The starting design is a nanobody that lies across a largely helical face of an AraC-like DNA-binding protein from Luteibacter. None of the binders here has been made or assayed, so all structures and outcomes are predictions.

Target sequence: MNESRLPPWARERLQRFIDAHLGRRLAISELASSIGYSESYFFRAFKASFGSTPHAYVLTRRLERACELMLATDDALSDIAVRCGLADQAHFTRRFRRAFDTPPGEWRRRERAVTFPP

Starting nanobody, numbered sequentially like the target: QVQLVETGGGLVQAGGSLRLSCAASGNVRYFNRRGWYRQAPGKQRELVAAIDSGGSTTYADSVQGRFTISRDNAKNAVYLQMNSLTPEDTAVYFCNAAFKLRSFPDFAIQYWGQGTQVTVSS

Modelled complex:
């Protein structure tokens, strides 16, 4: 099975590009272009290198940033959703519940009690 | 930028105990799974123990009852208490932090420490 992996420089560039642009729409064509690859090659090489589709990776990064903001700030969930590129609070809540089996507000309260004791 | 640093490895006689510590810096404090893996010479890296953000633990069959993983969220640290050590526990031990979504069961964003050597002599 011949799977082409991305070279280290391309992986690093993609990670930086994705992280810098999580708050907005990210087209697959943009990701491919950021490392100079065609879309057709990009999908296969991305999965071989990152272990997931680009969409799965980006959603995972968005939810990770949302968790970071929920613990580091007192920002409202609606503001966090938008800052992380999740369309609105309802979309954020739906994605979060699928991923964690708990609403983000409940998750935030529990994790703050454990991470930042009174 | 994320860094994981293991401490507590070393040489110990069979039957002895060691406690490994994993300190984390950077943005790992939001990761929902922490773990210890080990790799003996000529073998593949294998899971030893894992703990999720809710406190649920998983252990490899070979260490069940002898090893205990624990987490100190205030210090952003994870520990592995290893009791009743045998020469078969000799390996490099790596700590791991992962951010995993249930939606994608075969994928996690993962970070690894450099590893700490544990050697158990008879």

CDR3 supplies most of the interface. Its Phe99 and Leu101 share a patch around target Thr60, Leu63 and Phe100, while its Phe107 and Ile109 rest against target Tyr57 and Thr60. Binder Phe104 covers target Ala56 and Leu59, and binder Arg102 forms a salt bridge with target Asp101. From CDR1, Tyr30 leans on target Cys67 and Glu68. Each variant is compared with the baseline, the best design up to that point, and every edit refers to the binder.

With p.Asp106Tyr, the binder is predicted to hold the target less avidly. This CDR3 aspartate only grazes target Gly51, and the variant cannot be placed reliably. So faint a contact does not explain the loss, and the starting design remains the baseline.

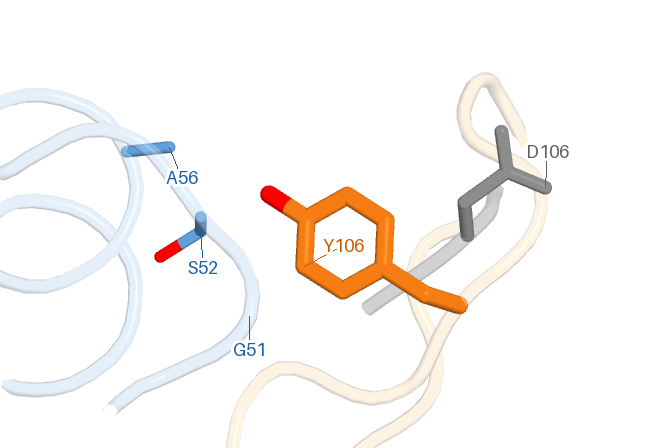
The p.Asp106Tyr edit is overlaid on the baseline pose, with the old side chain gray, the new one orange, and target Gly51, Ser52 and Ala56 blue. In every panel, a dashed line is a polar contact in that particular model; the description keeps to bonds found in a majority of the models.

Computed against the baseline, p.Leu101Phe with p.Arg102Val and p.Ile109Val is strongly negative for binding. No dependable binding mode emerges. A ring may crowd the leucine's site by target Leu63 and Ala99, valine cannot pair with target Asp101, and a shorter residue at binder position 109 may fall short of target Tyr57.

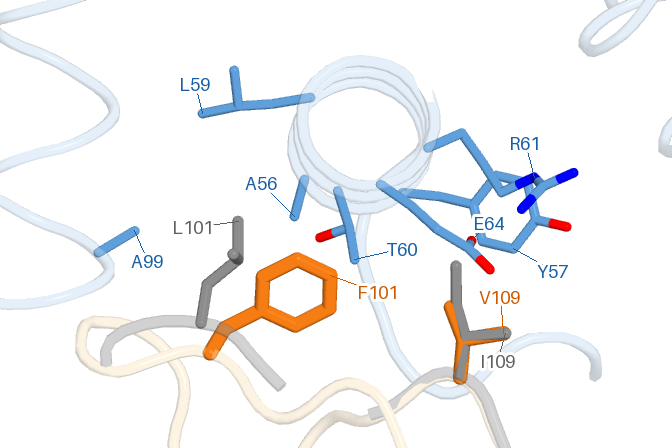
Edits p.Leu101Phe and p.Ile109Val are overlaid on the baseline pose near target Tyr57, Thr60 and Ala99.

If p.Asn27Phe, p.Leu101Phe and p.Asp106Lys are applied, binding is expected to drop sharply. Binder Asn27 and Asp106 merely brush target Glu68 and Gly51, respectively, whereas binder Leu101 is closely surrounded. The variant's placement is uncertain. Crowding by the phenylalanine at 101 is again plausible, but either peripheral edit could contribute.

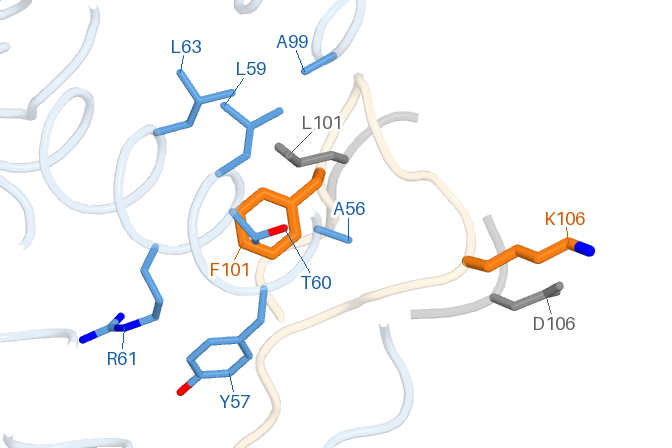
Edits p.Leu101Phe and p.Asp106Lys appear on the baseline pose with target Ala56, Leu59 and Leu63.

Together, p.Tyr30Phe, p.Leu101Tyr and p.Phe107Ser render the modelled binder far less potent at binding. They remove a hydroxyl near target Glu68, bring a bulky phenol to the nonpolar patch at target Leu63, and take a ring away from target Tyr57. No trustworthy arrangement results, and the three effects cannot be separated.

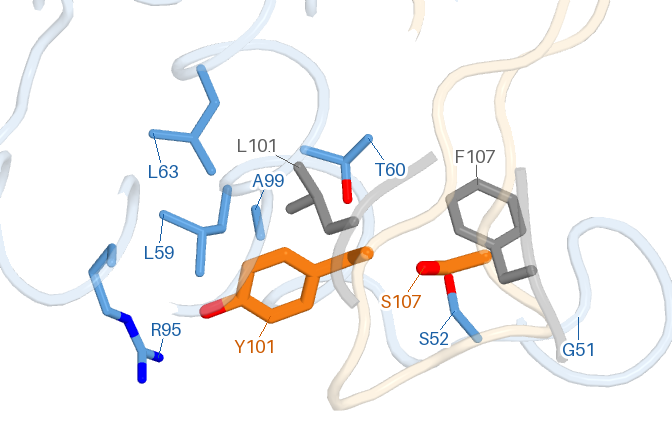
Edits p.Leu101Tyr and p.Phe107Ser are shown with target Ser52, Thr60 and Leu63.

With p.Phe31Tyr, p.Gly54Lys and p.Phe104Glu, the binder may well bind more avidly, according to the prediction. In CDR1, Phe31 hardly reaches target Glu64, but tyrosine rests against it and adds a hydrogen bond. In CDR3, Glu104 keeps target Ala56 and gives up Leu59, while CDR2 position 54 has no stable contact before or after.

Elsewhere, binder Tyr111 gains a hydrogen bond to target Glu64, binder Phe107 reaches target Phe50, and framework Asn73 leaves target Val114. Hydroxyl donors suit a carboxylate, which may explain the gain, although no edit is isolated. All three enter the baseline.

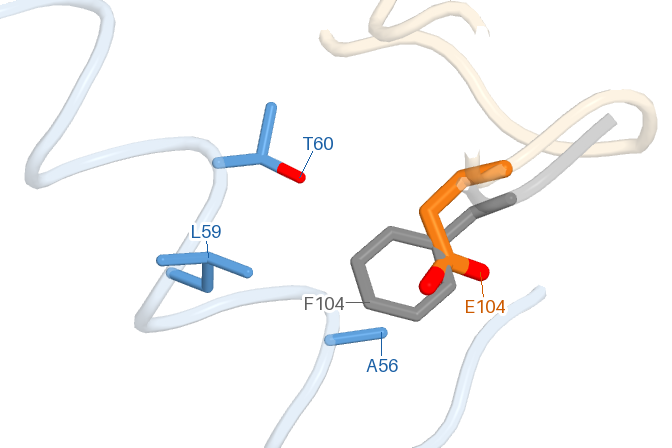
The p.Phe104Glu edit is shown beside target Ala56, Leu59 and Thr60.

The computed effect of p.Arg102Lys, p.Ile109Leu and p.Gln110His, relative to this baseline, is positive for binding. Lysine preserves the salt bridge to target Asp101 and the backbone hydrogen bond to target Ala99. Leucine extends the isoleucine's contacts with target Thr60 and Arg61 to Tyr57 and Glu64, perhaps because branching farther from the backbone fits better. Binder position 110 stays unengaged. Binder Asn27 picks up target Leu71, while binder Arg29 and Phe107 release target Thr115 and Phe50, respectively. The three edits are carried forward as a group.

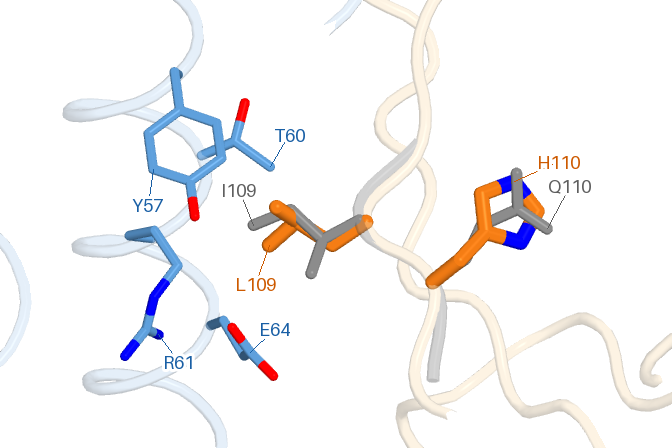
Edits p.Ile109Leu and p.Gln110His are shown with target Tyr57, Thr60, Arg61 and Glu64.

If the binder takes p.Tyr31Thr, p.Lys102Arg and p.Leu109Phe, predicted binding falls steeply. The complex becomes poorly defined. Threonine is probably too short to bond with target Glu64, and phenylalanine may be too large beside target Tyr57 and Arg61. Arginine is a less likely cause, since it pairs with target Asp101 in earlier baselines.

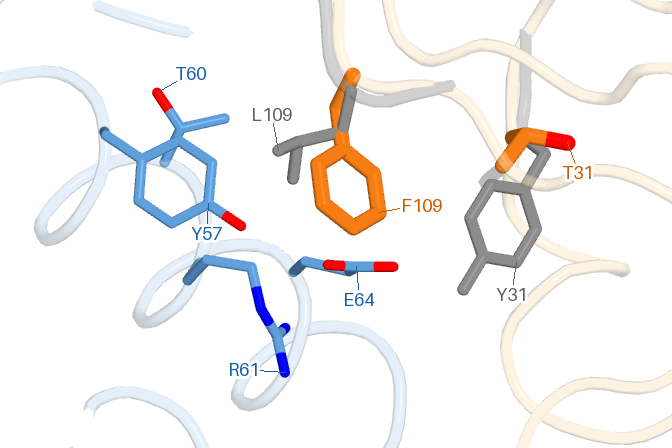
Edits p.Leu109Phe and p.Tyr31Thr are overlaid on the baseline pose near target Tyr57, Arg61 and Glu64.

On its own, p.Phe107Asp renders the binder much weaker in predicted binding. The phenyl ring lies against target Ser52, Tyr57 and Thr60, and the aspartate variant finds no convincing position. A small, charged group presumably covers little of this surface and is costly to strip of water.

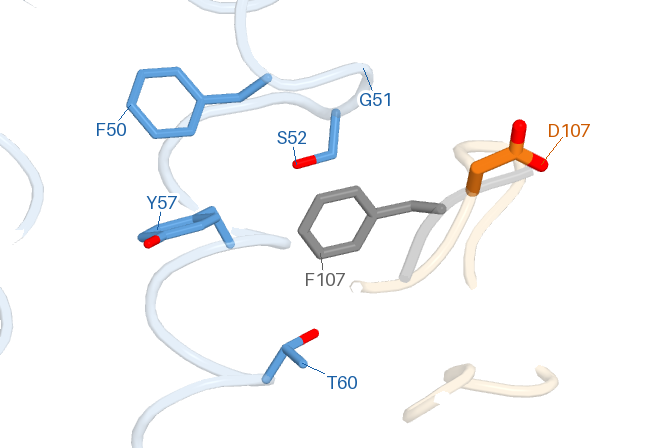
The p.Phe107Asp edit is shown with target Ser52, Tyr57 and Thr60.

With p.Tyr31Arg, the binder is expected to bind less avidly. A salt bridge to target Glu64 replaces the tyrosine's hydrogen bond and packing, and binder Arg29 and Phe107 regain target Thr115 and Phe50. A flexible charge pair seems to be worth less here than a ring that both packs and donates a hydrogen bond, so tyrosine stays.

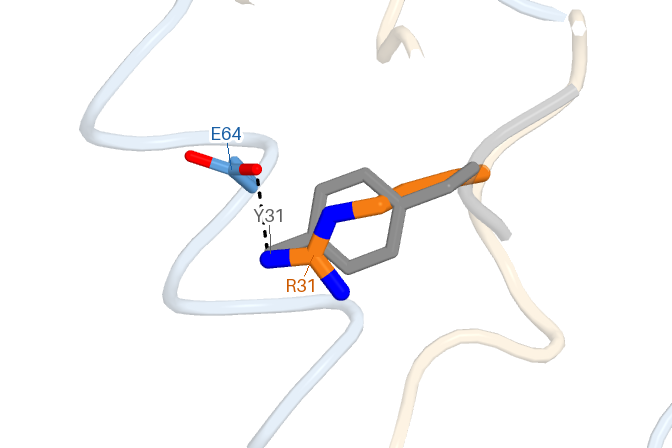
The p.Tyr31Arg edit is shown beside target Glu64.

Computed against the baseline, the set p.Leu101Ile, p.Glu104Arg and p.Tyr111Trp is heavily negative for binding. It shifts a side-chain branch near target Leu63, reverses a charge by target Ala56, and removes a hydroxyl suited to target Glu64. The variant does not dock reliably, and any of these changes could be responsible.

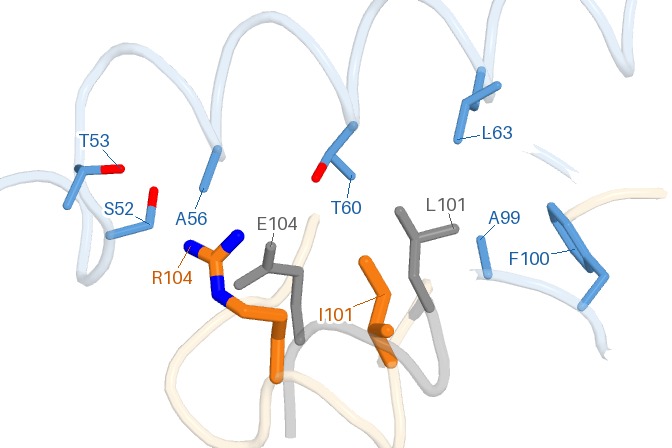
Edits p.Leu101Ile and p.Glu104Arg appear on the baseline pose with target Ala56, Leu63 and Phe100.

If p.Ala98Leu is applied, predicted binding rises greatly. Neither residue at this CDR3 position touches the target consistently. Framework Gln1 gains target Asp19, while binder Asn27, Tyr30 and Phe99 lose target Leu71, Glu68 and Leu63, respectively. These shifts do not explain the gain, though leucine might brace the loop from within the nanobody. The edit joins the baseline.

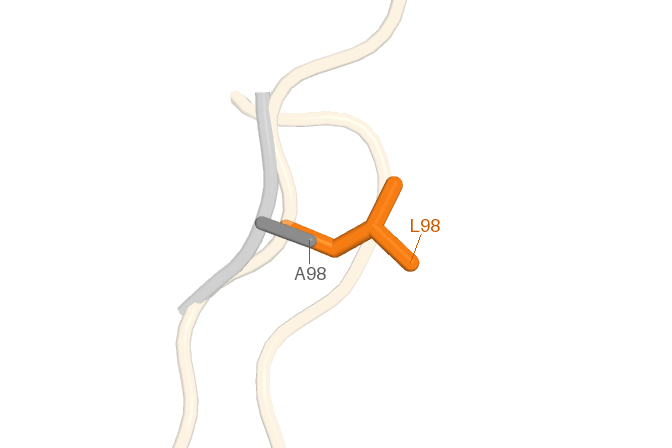
The p.Ala98Leu edit is shown with no target residue close enough to draw.

The edit p.Leu109Val leaves the modelled binder far less potent at binding. Leucine spans target Tyr57, Thr60 and Arg61, whereas the valine variant has no well-defined placement. Both leucine and isoleucine support a complex, which suggests that valine lacks the reach or volume this site needs.

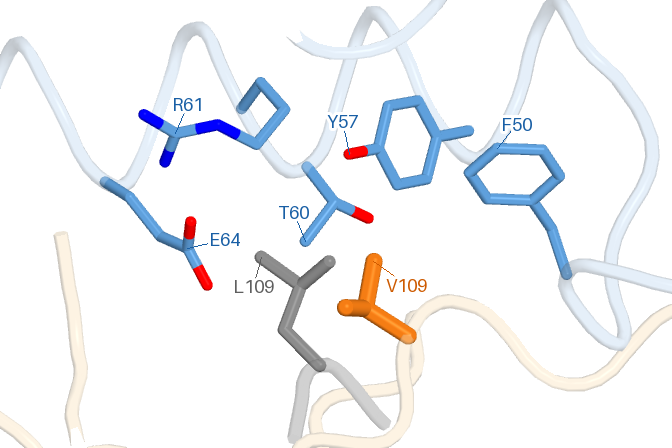
The p.Leu109Val edit is shown with target Tyr57, Thr60 and Arg61.

With p.Tyr111Gly, the prediction is for less avid binding. Glycine loses the tyrosine's hydrogen bond and packing with target Glu64, and binder Gln1 parts from target Asp19. Binder Tyr30 now bonds to that glutamate and also touches target Glu68, but this apparently does not make up the difference.

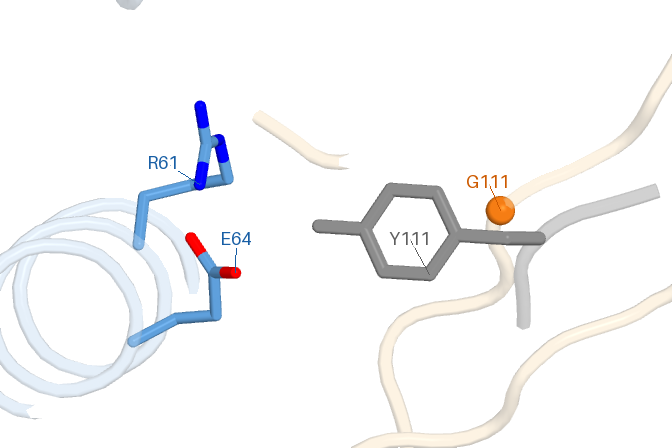
The p.Tyr111Gly edit is shown with target Arg61 and Glu64.

Compared with the baseline, p.Asn27Leu is computed to be strongly negative for binding. The asparagine now forms a hydrogen bond with target Thr115, which a leucine side chain cannot make, and the variant's position is unresolved. Earlier baselines manage without that bond, so its loss is probably only part of the reason.

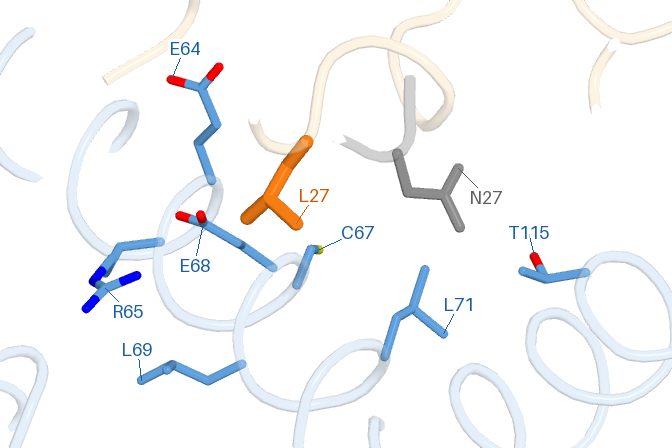
The p.Asn27Leu edit is overlaid on the baseline pose near target Glu68, Leu71 and Thr115.

If p.Phe99Leu, p.Leu101Ile and p.Leu109Gln are combined, binding is expected to go far down. All three original residues touch target Thr60, and the first two also meet target Phe100. No credible complex forms. Shrinking one, reshaping another and making the third polar probably disrupts their shared nonpolar surface.

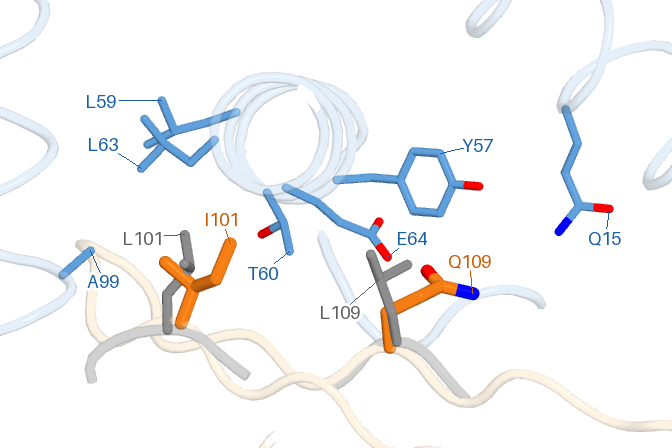
Edits p.Leu101Ile and p.Leu109Gln appear on the baseline pose with target Tyr57, Thr60 and Leu63.

Jointly, p.Tyr31Glu, p.Glu104Tyr and p.Phe107Tyr render predicted binding much weaker. The binder's orientation becomes uncertain. Its new glutamate may repel target Glu64, though the ring introduced by target Ala56 or the hydroxyl added near target Tyr57 could also interfere.

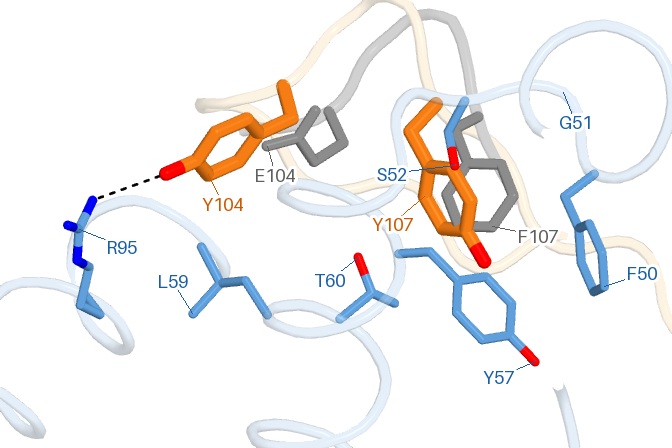
Edits p.Phe107Tyr and p.Glu104Tyr are shown with target Ser52, Tyr57 and Leu59.

With p.Lys102Phe, p.Phe107Ile and p.Leu109Thr, the binder is predicted to bind far less avidly. The edits remove the charge that pairs with target Asp101 and shrink both side chains lying against target Tyr57. The variant cannot be positioned with any assurance, echoing the single edits at binder positions 107 and 109.

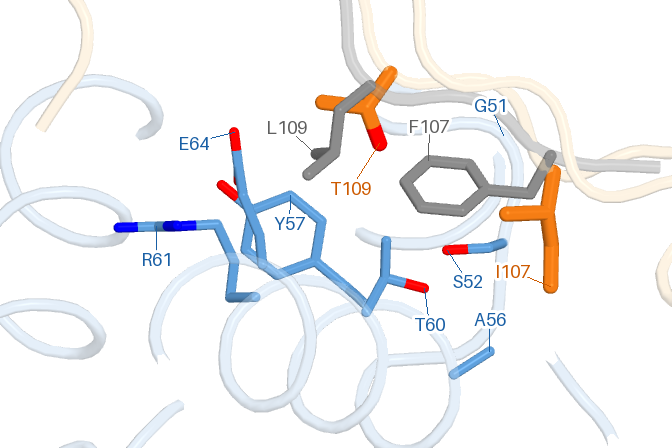
Edits p.Phe107Ile and p.Leu109Thr are overlaid on the baseline pose near target Tyr57, Thr60 and Arg61.

The computed outcome of p.Leu101Thr, p.Lys102Trp and p.Tyr111Arg is severely negative for binding. Threonine offers less nonpolar surface to target Leu63 and Phe100, tryptophan cannot form a salt bridge with target Asp101, and arginine replaces a ring at target Glu64. With no reliable structure, the share of each is unknown.

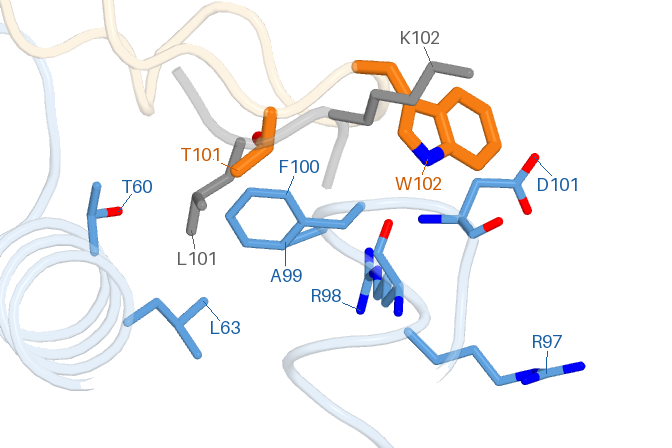
Edits p.Lys102Trp and p.Leu101Thr are shown with target Leu63, Phe100 and Asp101.

The best design overall carries p.Phe31Tyr, p.Gly54Lys, p.Ala98Leu, p.Arg102Lys, p.Phe104Glu, p.Ile109Leu and p.Gln110His. It is predicted to bind far better than the starting design, and its interface is modelled with confidence.

Final sequence: QVQLVETGGGLVQAGGSLRLSCAASGNVRYYNRRGWYRQAPGKQRELVAAIDSKGSTTYADSVQGRFTISRDNAKNAVYLQMNSLTPEDTAVYFCNALFKLKSEPDFALHYWGQGTQVTVSS

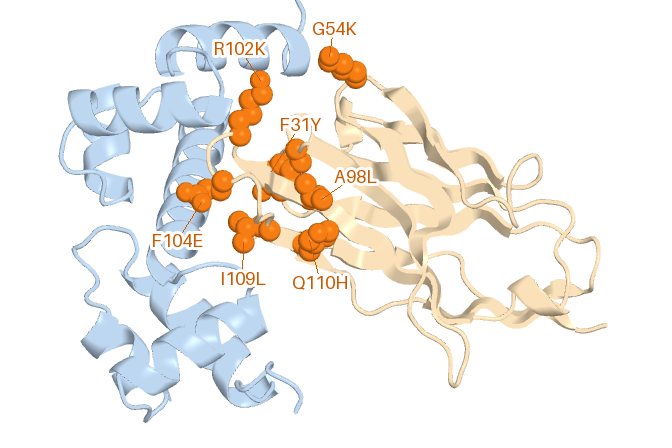
The whole final complex is shown with the target pale blue, the binder pale orange, and side chains that differ from the start as orange spheres.

The predictions favor a closely fitted nonpolar CDR3 surface around target Tyr57, Thr60, Leu63 and Phe100, supplied by binder Phe99, Leu101, Phe107 and Leu109. Single edits argue against aspartate at 107 and valine at 109. Every replacement of binder Phe99 or Leu101 also fares badly, although always alongside other edits. Leucine at binder position 98 is strongly favored over alanine despite having no steady contact with the target.

Around that core, the predictions favor tyrosines at binder positions 31 and 111 to pack against and bond with target Glu64, lysine or arginine at binder position 102 for target Asp101, and asparagine at binder position 27 near target Thr115. They discourage shrinking or charging the core and trading binder Tyr31 for a salt bridge. They also warn against treating the rim as free to change, since leucine at binder position 27 and tyrosine at 106 each lower predicted binding.